# Designing a nanobody against a Niveispirillum plasmid stabilization protein

The target was a plasmid stabilization protein from Niveispirillum, possibly a single domain of it.

Target sequence: MASYEFSALAEEDALDIWCHIAADRPLAADRMLSRIHQAATRCAAFPGLGRRRLELSDDARVLPVDSYLLIYHAVPTGIIIDRILHAARDIDTEFSE

Starting nanobody, numbered sequentially along the chain: QVQLQESGGGLVQAGGSLRLSCAASGRTDSPFLMAWFRQTPGKEREFVAAIQWSTGKTLYADSVKGRLTISRGNAKNTVSLQMNVLKPDDTAVYYCAATFVEGPGTTLYWGQGTQVTVSS

Structure prediction before any mutation:
């Protein structure tokens, strides 16, 4: 059964995202976190779902989730989520077009 | 099912201290994060502090930095909020919150709240 795991940096990214939104809208913060986990579940089931990003590494893939980018790579048991970055702050997003 | 129970609230003089606790029951797994919010009548709930369970990383609202400290408790799925140098403006109902991974997503659970009253 395919699974996903957050790297330490991705865990911190998720906390930062949650707290940024929760300052004003706690329910919206949880819904965003839930969408991130849902996307991770889909990528674990279908690792090729995200686009390859040669600029990052040979095995890095990126899937957009609202205004965030889920950056991950495949492993034998599923995927590892490497980072969760805001699309407007990621210079590589402009080059991945 | 999942229930969050706050404790430790009460009446304290300005400059004093209180320690709040919250325990999440009804789960055997750890939460993704636990947090404290507070609410005064007529206002929306205000974020106070959060702690990520796996890393121990903490984040605080600017209004409480340096005075309030969130930490994991010794008991399973327990969080504490150490409150120092309390001001009358800290008077509020304090709510514990926890986010658990459930199925493909997450669910946010809330406690019933504990009253903190800071008198001058």

All structures and binding effects described here were computed by a prediction model, not measured in a laboratory.

## 1. L33→Y and Q52→W

Binder L33, in CDR1, packed on target W18. Q52, in CDR2, lay against target E11 and L15 and hydrogen-bonded to the E11 backbone. With L33→Y and Q52→W, the variant was predicted to bind less avidly than its parent, the best design so far.

The model could not place it reliably. Either larger ring may have crowded the target helix, and both swaps were dropped.

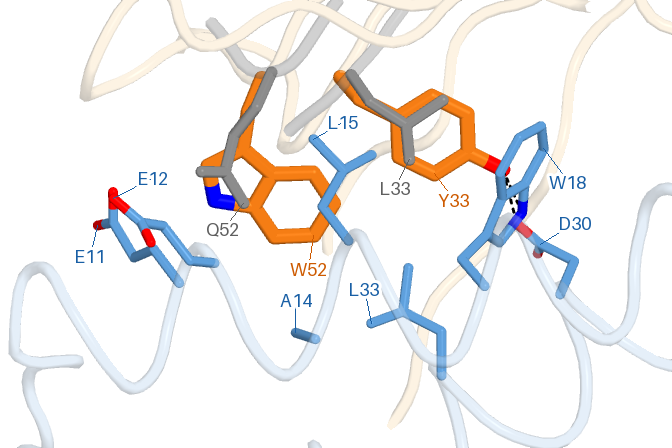
Q52→W and L33→Y near target E11, L15 and W18, with old side chains gray, new ones orange and target residues blue. Each close-up shows one of several predicted models, with close polar atoms joined by dashes; some don't hold up in repeat predictions, and the text doesn't count them.

## 2. Q52→E

Q52→E alone altered the binder glutamine that bonded to the backbone of target E11. The swap seemed to diminish predicted affinity sharply.

No dependable pose emerged, and Q52 stayed. Glutamate is similar in size but cannot donate that hydrogen bond, and its charge was probably unwelcome beside target E11 and E12.

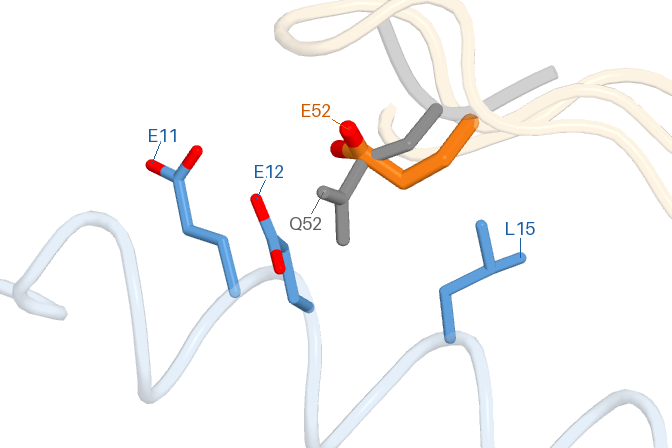
Q52→E beside target E11, E12 and L15.

## 3. V101→D and T107→N

In CDR3, V101 only grazed target Y4 and H37, and T107 grazed target D30. For V101→D with T107→N, the model expected binding to fall steeply.

The pose became uncertain, and the pair was discarded. Such faint original contacts did not explain the loss.

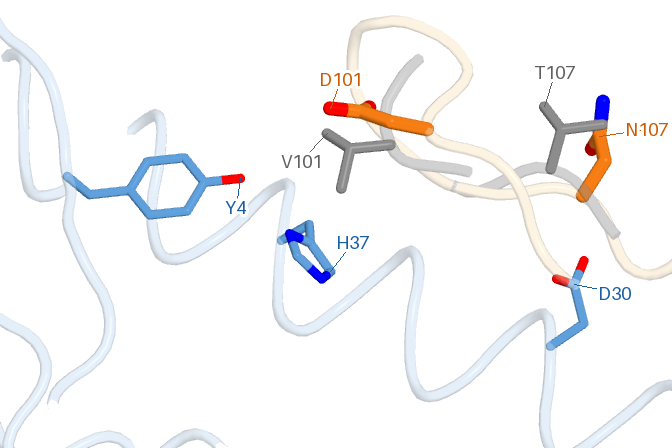
T107→N and V101→D with target Y4, D30 and H37.

## 4. P104→S and T107→R

P104, in CDR3, packed on target Q38 and T41 and shared a backbone hydrogen bond with Q38, while T107 brushed target D30. The binder with P104→S and T107→R was expected to bind more avidly, and it became the parent.

Serine kept proline's contacts, and arginine still only brushed D30. A more adaptable backbone or a positive charge near D30 might have helped, but the contacts showed no clear cause.

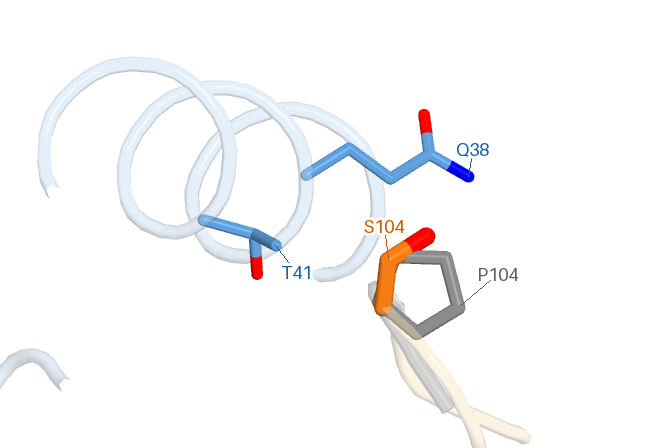
P104→S against target Q38 and T41.

## 5. F32→R and T106→K

F32, in CDR1, rested on target F6, A14, L33 and H37. T106, in CDR3, packed on target L33, S34 and H37 and hydrogen-bonded with S34. Together, F32→R and T106→K seemed to diminish modelled affinity greatly.

The variant lacked a trustworthy pose and was set aside. Long, charged side chains may have fitted this partly nonpolar patch poorly, though either swap could have been responsible.

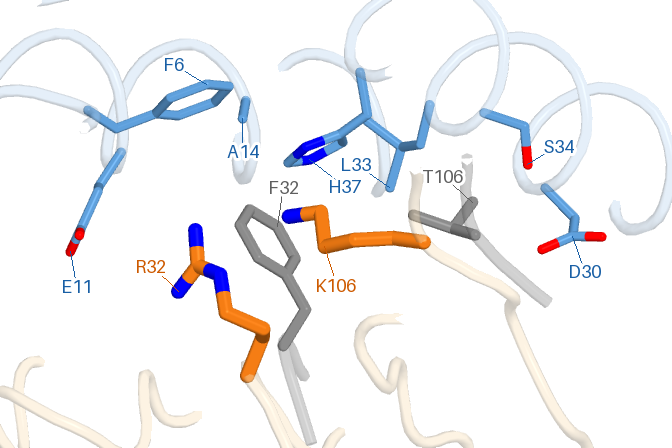
T106→K and F32→R near target F6, A14, L33, S34 and H37.

## 6. K57→Q and L108→K

K57, in CDR2, formed salt bridges with target E12 and D16 and packed on L15. L108, in CDR3, lay against target D30 and bonded to it through the binder backbone. For K57→Q with L108→K, the model expected binding to fall markedly.

No reliable complex was found, and the parent stood. Neutral glutamine cannot form salt bridges, a plausible cost, but the lysine's share was unknown.

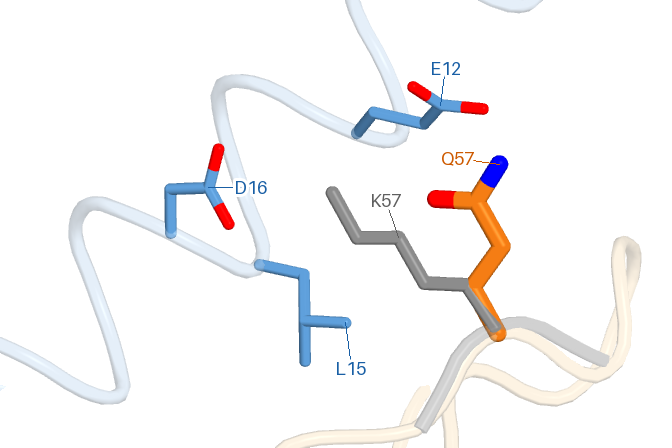
K57→Q near target E12, L15 and D16, with the variant laid onto the earlier design's pose.

## 7. K57→R and T99→S

Binder K57 paired with target E12 and D16, while T99, in CDR3, packed on target L33. With K57→R and T99→S, the binder was predicted to bind more avidly, and both swaps were carried forward.

R57 kept the D16 salt bridge and L15 packing, and traded the E12 salt bridge for a hydrogen bond to that residue's backbone. S99 gave up target L33 and hydrogen-bonded to D30. Either polar adjustment could have supplied the gain.

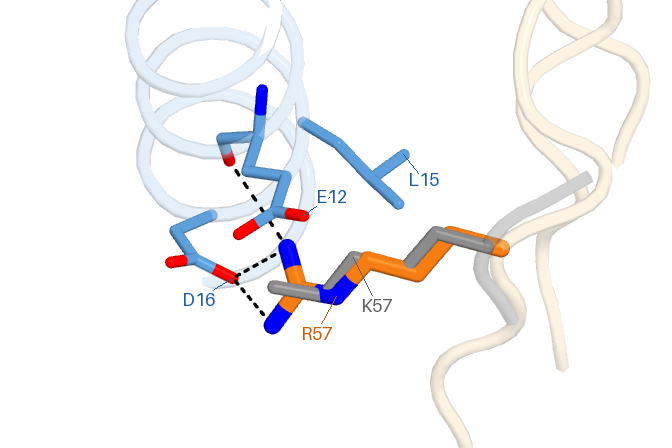
K57→R with target E12, L15 and D16.

## 8. R57→L and L108→P

Binder R57 bonded to target E12 and D16, and the L108 backbone bonded to target D30. R57→L with L108→P seemed to diminish predicted affinity severely, so neither was kept.

Both new residues still packed on the target, but those bonds vanished, as did one from binder T106 to D30. Leucine has no charge and proline no backbone NH, suggesting that packing could not replace polar pairing at these acidic sites.

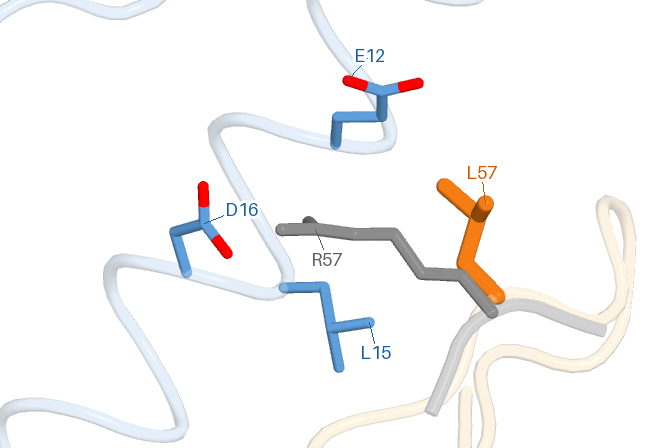
R57→L with target E12, L15 and D16.

## 9. R107→K and L108→G

Binder R107 lightly touched target D30, against which L108 packed and made its backbone bond. For R107→K with L108→G, the model expected binding to fall, and the parent was retained.

K107 made no lasting contact, and G108 hardly reached D30. Framework residues F37 and F47 lost packing on target P26 and W18, respectively, although some contacts formed elsewhere. Glycine may have loosened the loop, since the backbone bond disappeared even though its NH remained.

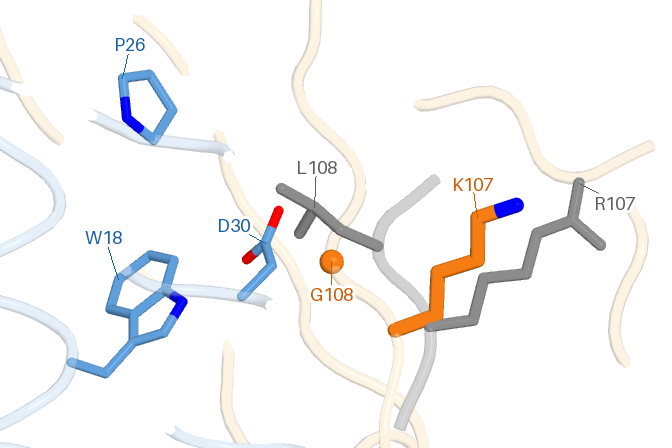
L108→G and R107→K near target W18, P26 and D30.

## 10. S104→L and G105→Y

Binder S104 packed on target Q38 and T41 and bonded to the Q38 backbone, while G105 skimmed target S34, H37 and Q38. The variant with S104→L and G105→Y was expected to bind less avidly and was dropped.

L104 still touched T41 and hydrogen-bonded to Q38, and Y105 packed on Q38. However, binder T106 lost its packing on S34 and its bond to that backbone, bonding to the side chain instead. The added bulk probably shifted CDR3.

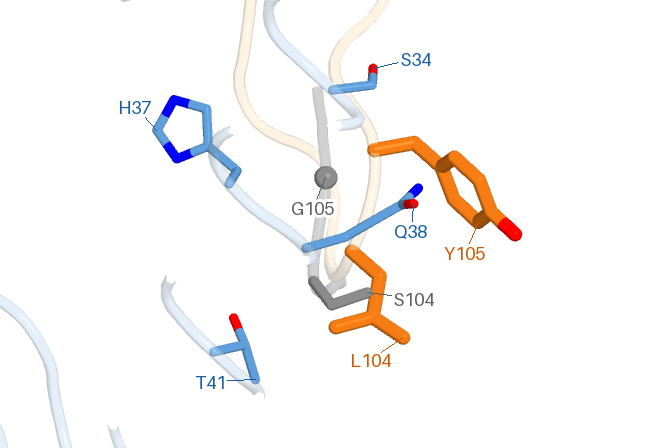
S104→L and G105→Y along target S34, H37, Q38 and T41.

## 11. L59→R

L59, in CDR2, packed on target L15, D16 and C19. The lone swap L59→R seemed to enhance predicted affinity, and this variant became the parent.

R59 formed salt bridges with target E12 and D16 while still packing on L15 and C19. Binder R57 released D16 and L15 and formed a salt bridge with E12. Arginine likely suited this mixed surface because its hydrocarbon stem could pack while its charged tip reached the acids.

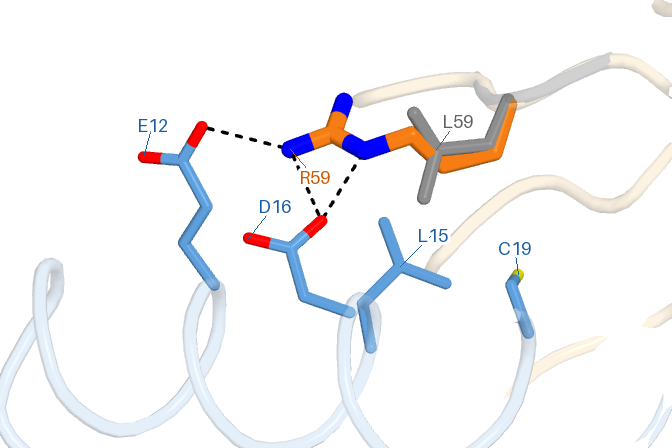
L59→R among target E12, L15, D16 and C19.

## 12. S99→L and S104→A

Binder S99 hydrogen-bonded to target D30, and S104 sat against target Q38 and T41. For S99→L with S104→A, the model expected binding to fall, so both serines stayed.

A104 preserved its predecessor's contacts. L99 packed on target W18 and L33 but lost the D30 bond, and binder F32, F47 and T106 each shed some packing. This pointed toward position 99, without isolating it.

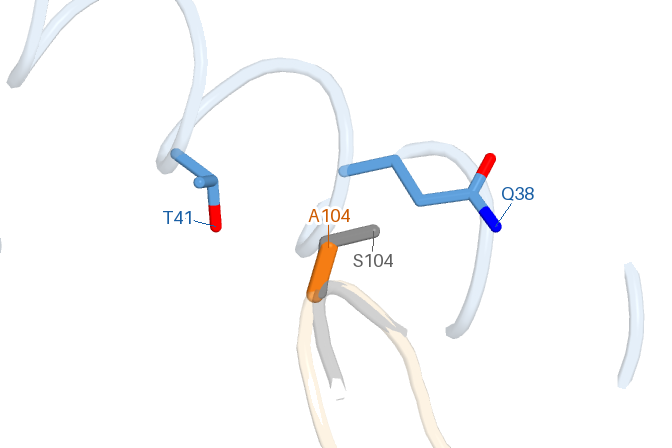
S104→A against target Q38 and T41.

## 13. F32→Y and V101→M

Binder F32 covered target F6, A14, L33 and H37, whereas V101 scarcely met H37. With F32→Y and V101→M, the binder was predicted to bind about as avidly as the parent, which remained in place.

Y32 left F6 and A14 but hydrogen-bonded to target E11, and M101 packed on H37 as binder T106 lost that contact. Gains and losses may have cancelled.

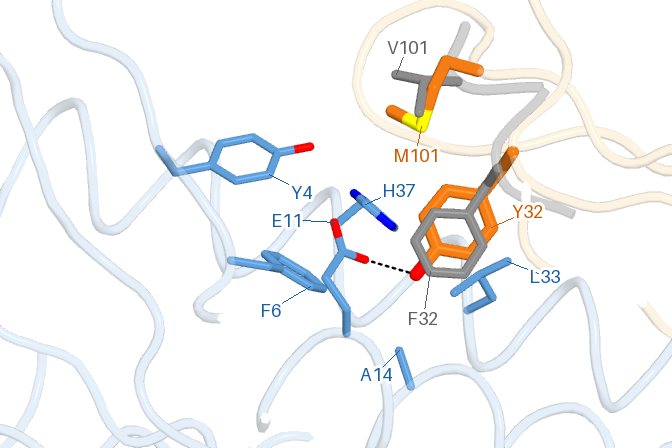
F32→Y and V101→M near target F6, E11, A14, L33 and H37.

## 14. R107→D and L108→G

Binder R107 brushed target D30, and L108 packed on it and bonded to it. R107→D with L108→G seemed to diminish modelled affinity drastically, and the variant was discarded.

D107 had no persistent contact, G108 only grazed D30, and binder T106 lost its bond to D30. The same glycine had cost less alongside K107 in variant 9. Although the parents differed at position 59, the comparison suggested repulsion between D107 and target D30.

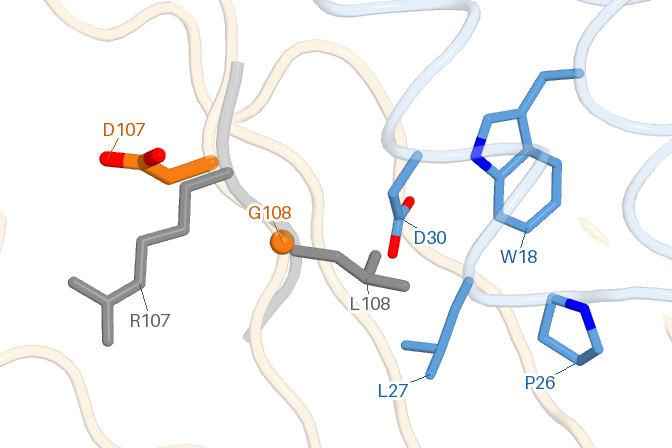
L108→G and R107→D near target W18, P26 and D30.

## 15. L33→R and R59→Y

Binder L33 packed on target W18, and R59 paired with target E12 and D16. For L33→R with R59→Y, the model expected binding to fall sharply.

The pose was unresolved, and neither swap was kept. Tyrosine could not reproduce the salt bridges, and arginine may have brought too much length and charge to the W18 contact.

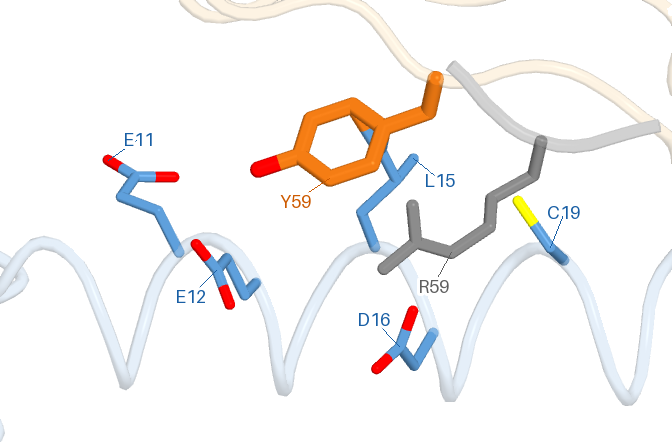
R59→Y near target E12, L15, D16 and C19.

## 16. R59→L and S104→P

R59→L and S104→P restored the starting residues where binder R59 paired with target E12 and D16 and S104 met target Q38 and T41. This variant was predicted to bind far less avidly and was dropped.

L59 packed without salt bridges, R57 returned to D16, and P104 matched serine's contacts. Losing R59's charge probably mattered. The size of the drop hinted that proline also carried a cost, though its contacts revealed none.

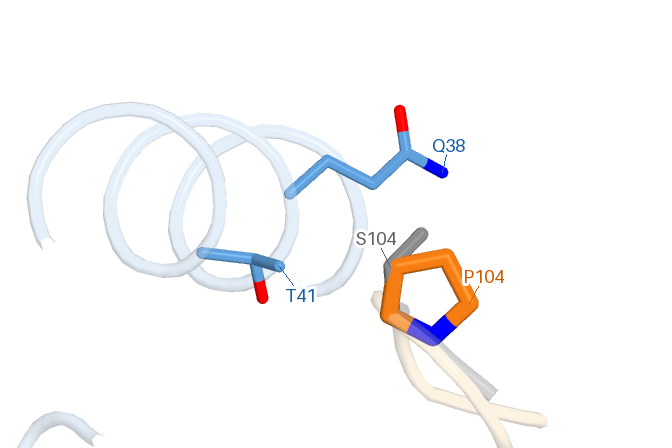
S104→P against target Q38 and T41.

## 17. F32→S and G105→S

Binder F32 packed on target F6, A14, L33 and H37, while G105 skimmed target S34, H37 and Q38. F32→S with G105→S seemed to leave predicted affinity essentially intact, and the parent was retained.

S32 only grazed target L33, and S105 packed on Q38. Either the aromatic ring contributed less than its contacts implied, or S105 compensated for it.

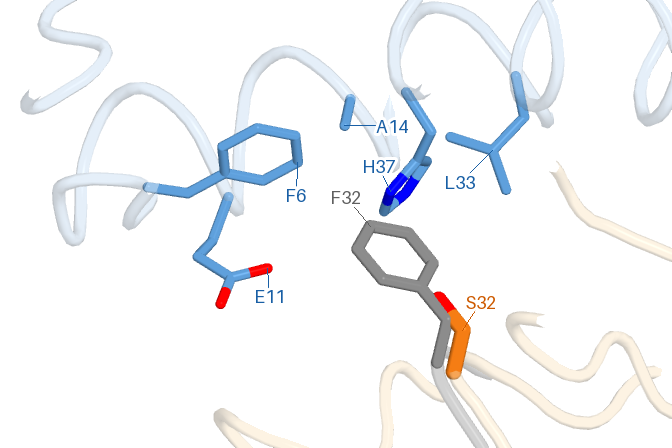
F32→S near target F6, A14, L33 and H37.

## What the predictions favored

The best design was variant 11, which carried K57→R, L59→R, T99→S, P104→S and T107→R. It had a confidently modelled interface and was predicted to bind far more avidly than the starting nanobody.

Final sequence: QVQLQESGGGLVQAGGSLRLSCAASGRTDSPFLMAWFRQTPGKEREFVAAIQWSTGRTRYADSVKGRLTISRGNAKNTVSLQMNVLKPDDTAVYYCAASFVEGSGTRLYWGQGTQVTVSS

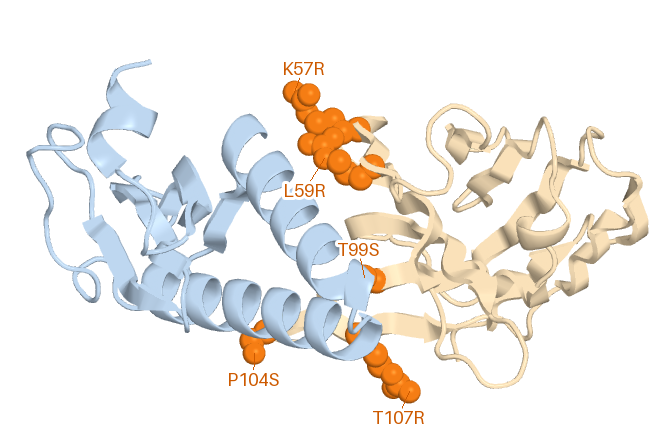
The final complex, with the target pale blue, the binder pale orange and side chains that differ from the start shown as orange spheres.

The predictions favored positive side chains at binder positions 57 and 59, facing target E12 and D16, with the clearest evidence for R59. Nearby, they preferred neutral, hydrogen-donating Q52 at target E11, which S54 also bonded. Binder L33, A35, F37, F47 and W110 supplied nonpolar packing around target W18, C19, A22 and P26, although only L33 was varied.

In CDR3, the favored arrangement surrounded target D30 with hydrogen bonds from small, polar S99 and T106 and from the backbone of L108. It also placed a positive residue at 107 and serine at 104, against target Q38 and T41. Position 32 tolerated tyrosine or serine in the pairs tried.

The predictions argued against acidic residues at 52 or 107, loss of charge at 57 or 59, larger residues at 33, bulk at 99 or 104–106, and glycine, proline or lysine at 108. Apart from Q52→E, these cautions came from paired swaps and were less certain for any single position.